Nanobody design against a DUF3263 domain-containing protein from Kocuria

A glutamate in one of the target's helices stands out at this site, because the starting nanobody hydrogen-bonds to both its backbone and its side chain. The target is a DUF3263 domain-containing protein from Kocuria. All structures and effects described here are computed predictions of the interface, not measurements.

Target sequence: MTTTTEEHPTALAGDAPDVLDEFERAMLDLEGQRFKYAGIKRDAITKLMVEHGYRDHSPDIRFYQILNTLIERPAAWEYAPALMKRLAEKRSL

Starting nanobody: QVQLVESGGGLVQAGGSLRLSCAASGFTKIPFQMAWYRQAPGKEREWVAAIYILSGTIKYADSVKGRFTISRDNAKNTVYLQMNSLKPEDTAVYYCYVFRAKKYWGQGTQVTVSA

The predicted pose of the binder on its target:
Amino acid sequence: MTTTTEEHPTALAGDAPDVLDEFERAMLDLEGQRFKYAGIKRDAITKLMVEHGYRDHSPDIRFYQILNTLIERPAAWEYAPALMKRLAEKRSL
Amino acid sequence: QVQLVESGGGLVQAGGSLRLSCAASGFTKIPFQMAWYRQAPGKEREWVAAIYILSGTIKYADSVKGRFTISRDNAKNTVYLQMNSLKPEDTAVYYCYVFRAKKYWGQGTQVTVSA
Repeated sequence: MTTTTEEHPTALAGDAPDVLDEFERAMLDLEGQRFKYAGIKRDAITKLMVEHGYRDHSPDIRFYQILNTLIERPAAWEYAPALMKRLAEKRSL
Repeated sequence: QVQLVESGGGLVQAGGSLRLSCAASGFTKIPFQMAWYRQAPGKEREWVAAIYILSGTIKYADSVKGRFTISRDNAKNTVYLQMNSLKPEDTAVYYCYVFRAKKYWGQGTQVTVSA
């Protein structure tokens, strides 16, 4: 059983800081997931954001602000290529 | 047809400065990331500094914080690395890097810092 910290990449020296952390992967998983009702998705977003320390008035707005920055990350394109392509197309990128 | 052309490398004494430039051409859409990497003899290529274009975020490797400055010309796809207070340990081939769905690498420019 491993008790390592390599799952939380932050701005590091050395090789490119292009590793998705647990939060970023969860955001991509959540956005790629189908929800029967929009309220269920909003509640899941709120729960995820609160679990990671985001206490914003509109956690869904902050979620999409962060999610949209993942387009500039090669690791996000490797992890969820169809989602990244869709997000880039929606923004005319 | 994408081309990354580095310039500004050379020989400099410790404590000196150099300014690297990278002209990126052939991109039809805005890049997502522009960065500098370096590779010293016998070592693996390491990240130095990056600009994330959409967010405007700038990041540096710890070994260069406070000495190096990455910047970008808003009117061009040109990225710069101002290197101050150079040390012999900064000796390396410096590579321009651009991410736009694919990863693109320049040919590199040699920086040699003498004691």

Numbering is sequential along each chain, not by an antibody scheme. The glutamate is the target's Glu72, held by nanobody residues Ile53, Leu54 and Ser55 in CDR2. Nearby lie the target's Ile71, Arg73, Pro74, Trp77 and Leu93, while its Ala16 and Pro17 meet the nanobody framework. Each mutant is made from, and compared with, the best design so far, called the template. Replacements are always in the nanobody, and the residues they touch belong to the target.

Mutant 1 is Y52F+T57I+A101E. Tyr52 in CDR2 rests against the target's Glu72, while Thr57 in CDR2 and Ala101 in CDR3 have no steady partner. The mutant ranks better and becomes the template. In a shifted pose, Phe52 adds Arg73, Glu101 lies against Trp77, and Ile57 stays free. The added packing may explain the gain, though no replacement can be credited alone.

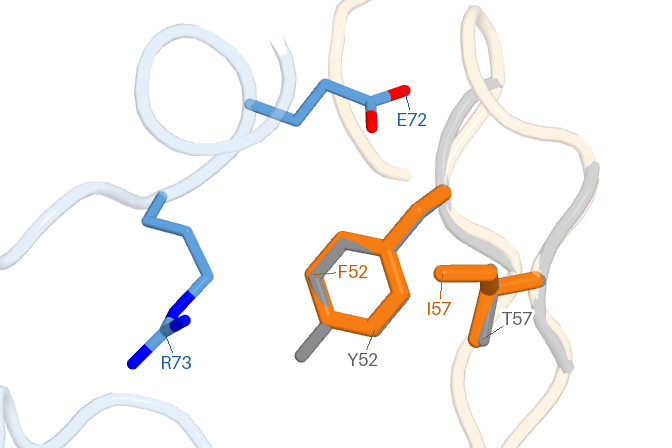
Y52F and T57I near the target's Glu72 and Arg73, with the old binder overlaid on the new pose; old side chains are gray, new ones orange and target residues blue. In every panel, a dashed line is a polar contact in that particular model; the text follows the consensus of the predictions, so the two can differ.

Mutant 2 is F52H+L54R+K102R. Phe52 touches Glu72 and Arg73, Leu54 touches Glu72 and Leu93, and Lys102 in CDR3 is free. Computed binding goes down. His52 and Arg54 keep the same partners and Arg102 finds none, but the shifted pose puts the nanobody's Lys59 near the target's Arg73. Repulsion between these positive charges may contribute, as may lost CDR3 contacts with Arg73 and Pro74.

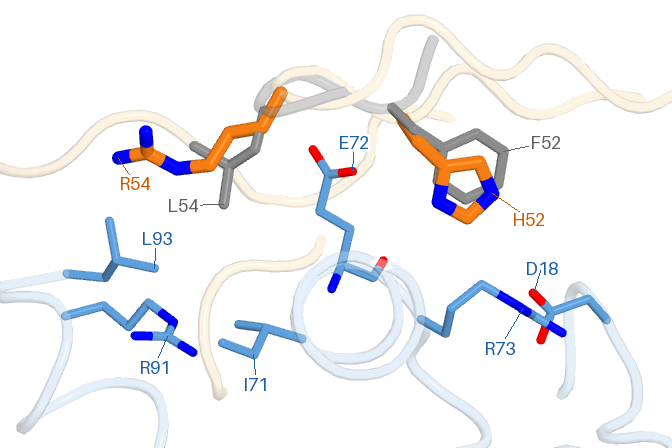
L54R and F52H with the target's Glu72, Arg73 and Leu93.

Mutant 3 is S55I+F99W+R100K. Ser55 hydrogen-bonds to Glu72. In CDR3, Phe99 covers Glu72, Arg73, Pro74 and Trp77, and Arg100 bonds to the backbone of Leu93. The mutant ranks far worse and has no reliable pose. Isoleucine lacks serine's hydroxyl, tryptophan needs more room, and lysine has less reach than arginine, so any of these could be responsible.

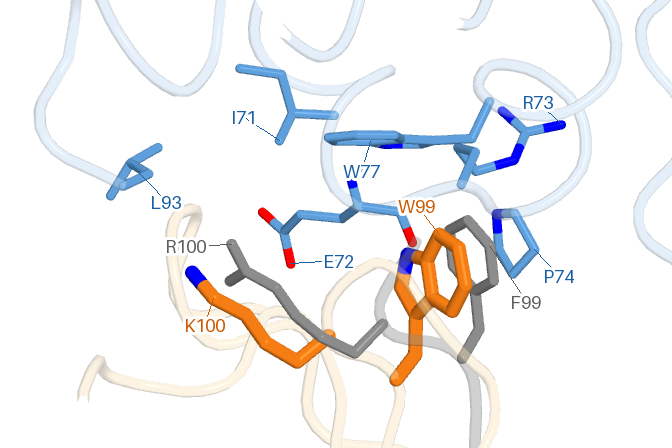
F99W and R100K with the target's Glu72, Pro74, Trp77 and Leu93.

Mutant 4 is F32M+K103N. Phe32 in CDR1 sits among the target's Ile71, Glu72, Trp77 and Leu93. Lys103 in CDR3 touches Pro74 and forms a salt bridge with Glu78. The modelled interaction gets weaker. Met32 loses Leu93, and Asn103 only grazes Glu6 and Pro74. A flexible chain may fill this mostly hydrophobic patch less well than a flat ring, although the lost salt bridge could also matter.

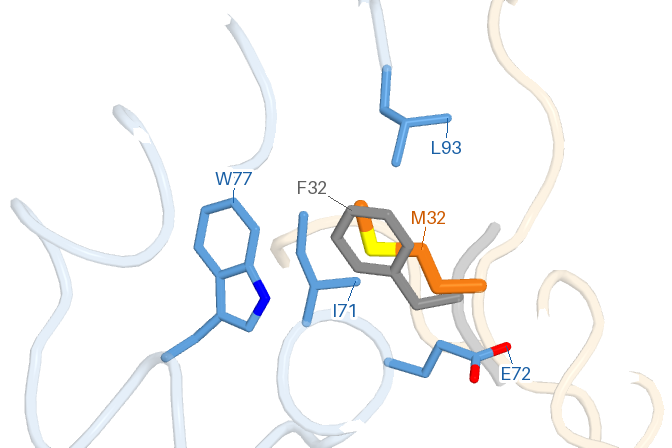
F32M with the target's Ile71, Glu72, Trp77 and Leu93.

Mutant 5 is F32Y+S55F, changing the ring beside the target's Trp77 and the serine bonded to its Glu72. It is predicted to bind much more weakly. Tyr32 keeps only Ile71 and Glu72, and Phe55 trades the hydrogen bonds for packing against Asn68, Thr69 and Arg91. The nanobody's Arg100 and Glu101 lose their contacts too. The hydroxyl added at 32 may fit poorly, while the one removed at 55 may be missed.

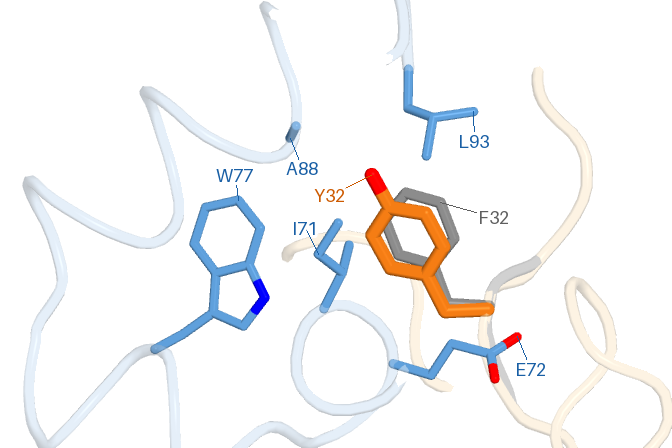
F32Y with the target's Ile71, Trp77, Ala88 and Leu93, the old binder overlaid on the new pose.

Mutant 6 is K29M+L54V+R100Y. All three old residues meet the target's Leu93: Lys29 in CDR1 lightly, Leu54 by packing, and Arg100 by a hydrogen bond. This is a poorer predicted binder. Met29 touches Ser92, Val54 keeps its backbone bond to Glu72 and meets Thr69, Ile71 and Arg91, and Tyr100 has no partner. The nanobody's Phe32 also leaves Leu93, suggesting that new contacts elsewhere do not make up for releasing this residue.

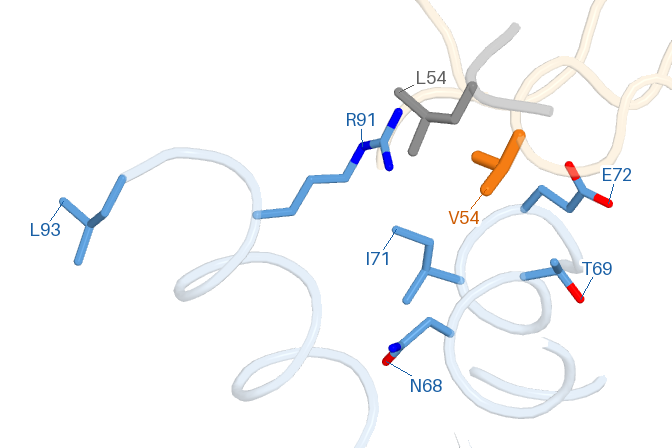
L54V with the target's Thr69, Ile71, Glu72, Arg91 and Leu93.

Mutant 7 is F32I+F52Y+K102R. Phe32 occupies the patch by the target's Trp77, Phe52 lies against Glu72 and Arg73, and Lys102 is free. Computed binding drops sharply, leaving no dependable pose. Tyr52 was present at the start and position 102 makes no steady contact, so suspicion falls on Ile32, whose branched shape may be a poor substitute for a ring.

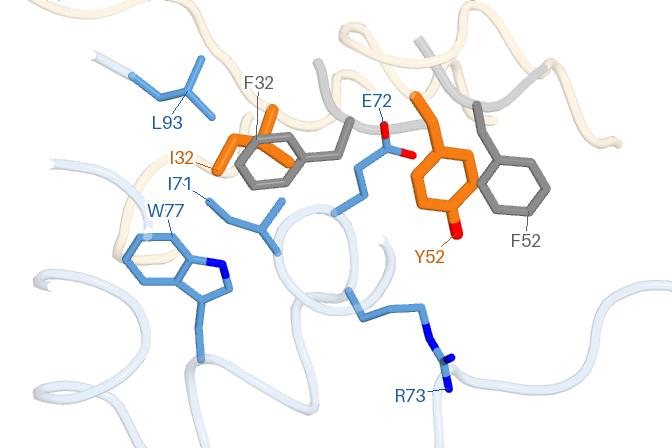
F32I and F52Y with the target's Ile71, Glu72, Arg73 and Trp77.

Mutant 8 is K29D+F32Y+S55G. Lys29 brushes the target's Leu93, Phe32 sits against it and Trp77, and Ser55 bonds to Glu72. The mutant ranks far worse and cannot be placed with confidence. As in mutant 5, position 32 gains a hydroxyl and position 55 loses one, so those effects remain entangled, now with a charge reversal as well.

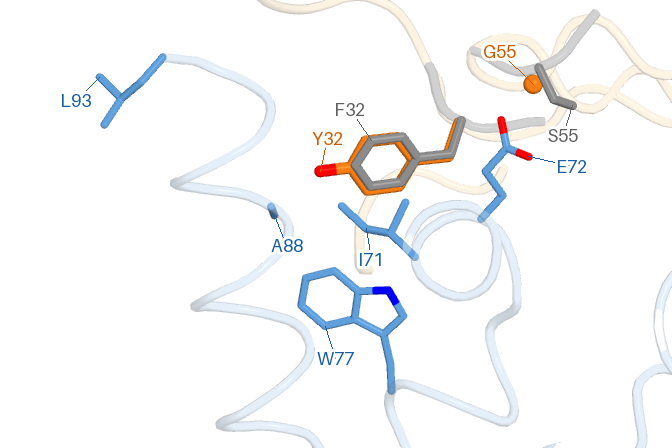
F32Y and S55G with the target's Ile71, Glu72, Trp77 and Leu93.

Mutant 9 is F52T+K59W+K103H. Phe52 touches Glu72 and Arg73, Lys59 in CDR2 has no steady partner, and Lys103 meets Pro74 and Glu78. This mutant is predicted to bind more tightly and is the new template. Trp59 lies against Pro17 and Arg73, plausibly because a broad aromatic face suits both proline and arginine. Thr52 keeps only Glu72, and His103 just grazes Pro74, so the salt bridge appears dispensable here. The shifted pose also brings the nanobody's Gln33, Ala50 and Ser55 against Glu72, Pro17 and Thr69, respectively.

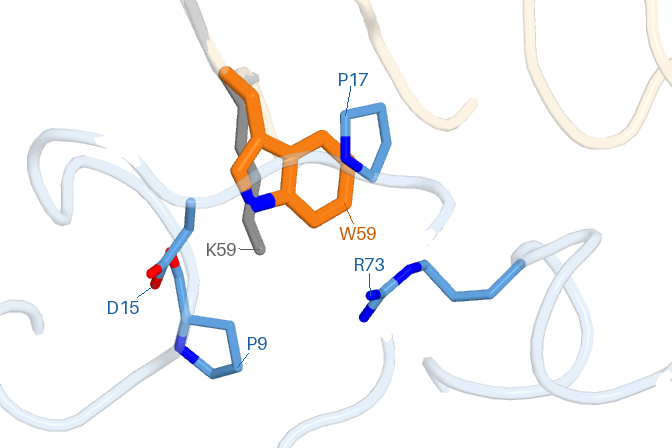
K59W with the target's Pro17 and Arg73, the old binder overlaid on the new pose.

Mutant 10 is F32I+W59E. Phe32 fills the patch around the target's Trp77, and Trp59 spans Pro17 and Arg73. The modelled interaction gets much weaker, with no trustworthy pose. Glutamate could in principle pair with Arg73, but removing both aromatic side chains probably costs more than such a pair could return.

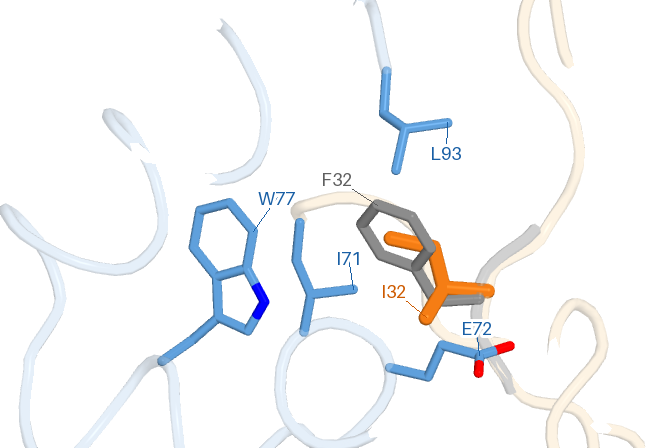
F32I with the target's Ile71, Glu72, Trp77 and Leu93, the mutant overlaid on the template's pose.

Mutant 11 is Q33L+A50P. Gln33 in CDR1 bonds to the backbone of the target's Glu72 and touches Pro74, while Ala50 in CDR2 rests against Pro17. Computed binding goes up, and both replacements enter the template. Leu33 only brushes Glu72 and Pro74, and Pro50 stays against Pro17, so their own contacts do not explain the gain. The shifted pose may help, since the nanobody's Trp59 now also reaches Ala16 and bonds to the backbone of Gly14.

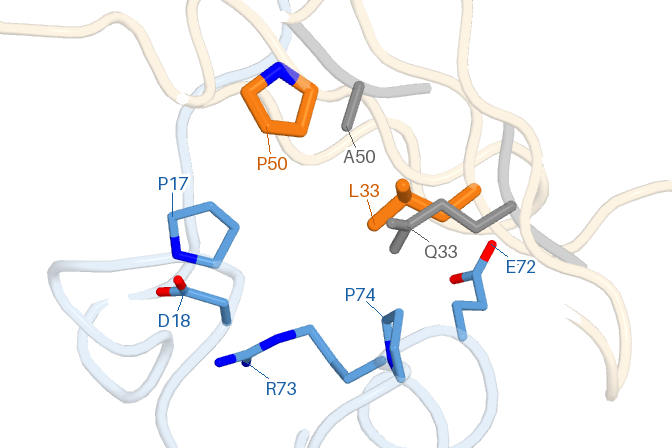
Q33L and A50P with the target's Pro17, Glu72 and Pro74.

Mutant 12 is L33Q+T52Y+W59K. Leu33 lightly touches Glu72 and Pro74, Thr52 meets Glu72, and Trp59 contacts Gly14, Ala16, Pro17 and Arg73. Restoring these starting residues gives a poorer predicted binder with a different pose. Gln33 and Tyr52 bond to the target's Asp18, and Tyr52 touches Glu72 and Arg73, but Lys59 only grazes Pro17. The new hydrogen bonds seem not to repay the lost tryptophan packing.

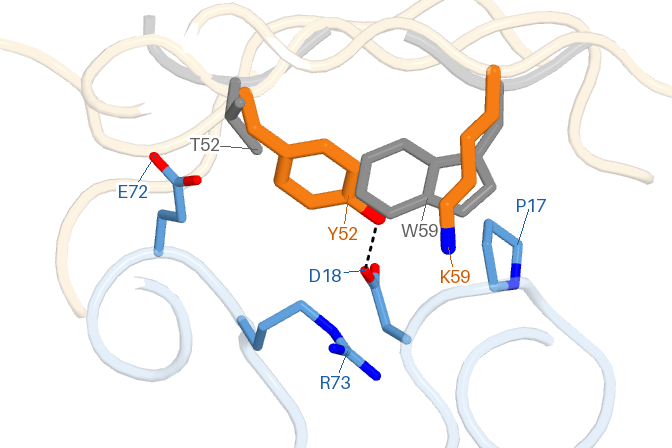
W59K and T52Y with the target's Pro17, Asp18, Glu72 and Arg73, the old binder overlaid on the new pose.

Mutant 13 is G56Y+I58R+Y97H. In CDR2, Gly56 has no steady partner and Ile58 brushes the target's Pro9, while Tyr97 in CDR3 brushes Pro74. The mutant ranks far worse, and its placement is uncertain. Such light contacts do not explain the result. Glycine may permit a turn in CDR2 that tyrosine cannot easily adopt.

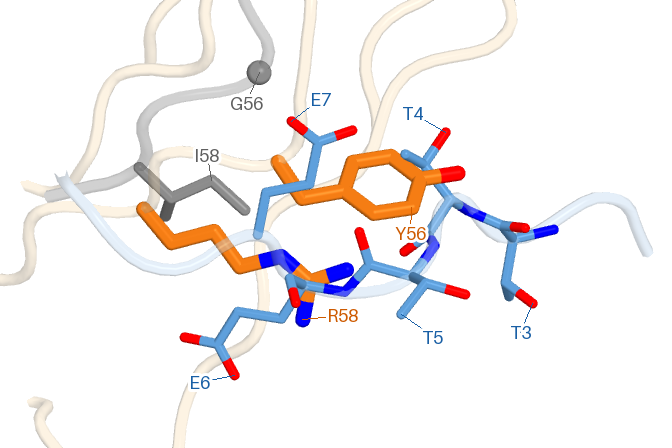
I58R and G56Y with the target's Thr3 through Glu7, the mutant overlaid on the template's pose.

Mutant 14 is L33S+L54F+F99Y. Leu33 grazes Glu72 and Pro74, Leu54 meets Glu72 and Leu93, and Phe99 lies against Pro74 and Trp77. It is predicted to bind more weakly. Ser33 bonds to the backbone of Glu72, while Phe54 and Tyr99 keep the old partners. These contacts offer no clear cause, though added polarity or bulk may spoil the fit.

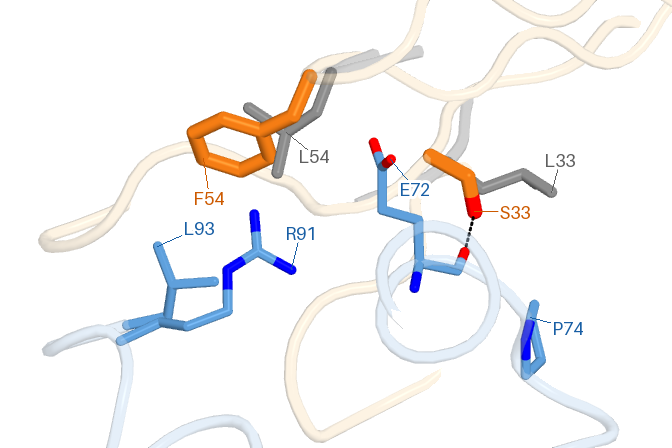
L54F and L33S with the target's Glu72, Pro74, Arg91 and Leu93.

Mutant 15 is F32Y+I58F+F99A. Phe32 and Phe99 both touch the target's Trp77, and Ile58 lightly meets Pro9. Computed binding falls steeply, and no convincing pose emerges. Alanine removes the ring that covers Pro74 and Trp77, and Tyr32 again brings a hydroxyl to a largely nonpolar patch. Both could plausibly undermine this part of the interface.

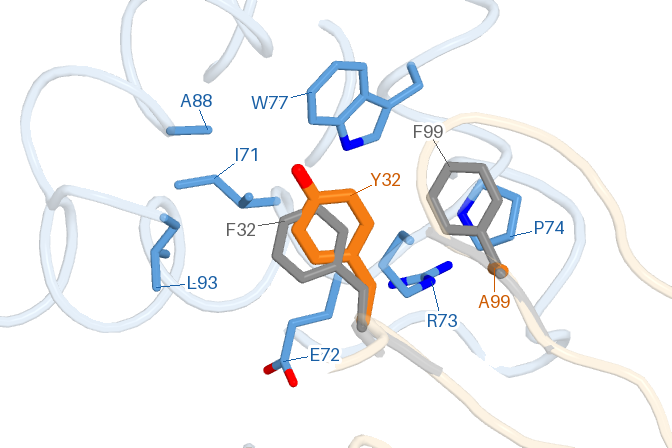
F32Y and F99A with the target's Ile71, Pro74, Trp77 and Leu93, the mutant overlaid on the template's pose.

Mutant 16 is W59Y+F99M. Trp59 links the target's Gly14, Ala16 and Pro17 with Arg73, and Phe99 covers Pro74 and Trp77. This is a much poorer predicted binder. Tyr59 touches only Asp15 and Pro17, and the nanobody's Ser55 and Ile57 leave Thr69. Met99 keeps the old partners and adds Glu72 and Arg73, but more partners need not mean a better fit. Tyrosine may be too small to do tryptophan's job, though methionine could share the blame.

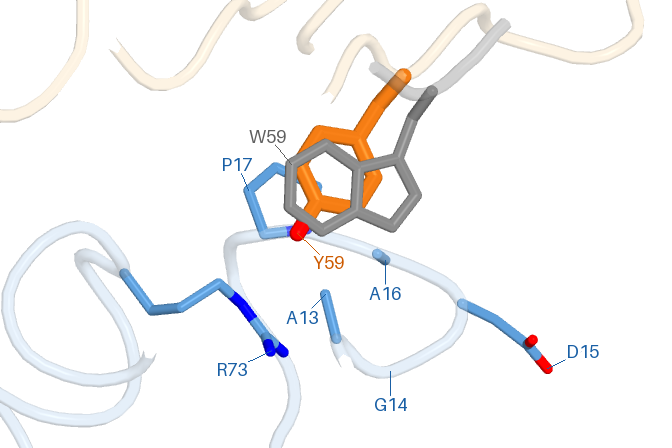
W59Y with the target's Gly14, Asp15, Ala16, Pro17 and Arg73.

Mutant 17 is L33Q+W59K, which repeats mutant 12 while keeping Thr52. Leu33 grazes Glu72 and Pro74, and Trp59 touches Gly14, Ala16, Pro17 and Arg73. The modelled interaction gets weaker. Gln33 regains its bond to the Glu72 backbone, Lys59 retains only Pro17, and the nanobody's Ser55 leaves Thr69. Tyr52 is therefore not needed for a decline, and the missing tryptophan is a likely, though not isolated, cause.

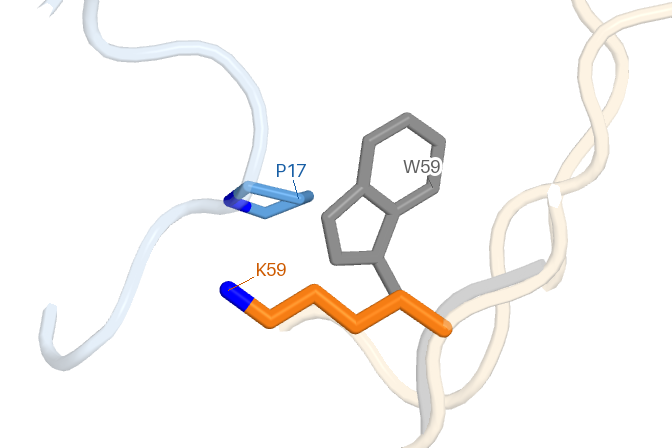
W59K with the target's Pro17, the old binder overlaid on the new pose.

The best design is mutant 11, which differs from the start by Q33L+A50P+Y52T+T57I+K59W+A101E+K103H. It ranks far better than the starting nanobody, and its predicted interface is confident.

Final nanobody: QVQLVESGGGLVQAGGSLRLSCAASGFTKIPFLMAWYRQAPGKEREWVAPITILSGIIWYADSVKGRFTISRDNAKNTVYLQMNSLKPEDTAVYYCYVFREKHYWGQGTQVTVSA

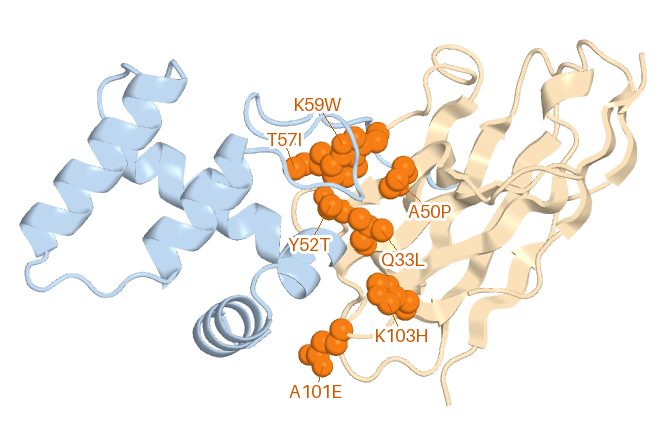
The final complex, with the target pale blue, the nanobody pale orange, and side chains that differ from the start as orange spheres.

For this target, the predictions favor a CDR2 backbone at positions 53 to 55 that hydrogen-bonds to the target's Glu72, with the small hydroxyl side chain of Ser55 adding to the grip. They favor phenylalanine at nanobody positions 32 and 99, covering the target's Ile71, Pro74 and Trp77. The target's Leu93 is best held by the nonpolar Phe32 and Leu54, with Arg100 bonding to its backbone. A large aromatic side chain, Trp59, joins the target's Gly14, Ala16 and Pro17 to Arg73, supported by the nanobody's Trp47 and Pro50 against Pro17. Threonine suffices at 52, and leucine at 33 accompanies better predicted binding despite little contact.

The predictions argue against replacing Phe32, Ser55, Trp59 or Phe99, even with similar side chains, and against placing positive charge near the target's Arg73. Since every mutant combines replacements, these preferences are inferred from recurring patterns and are not established for any single position.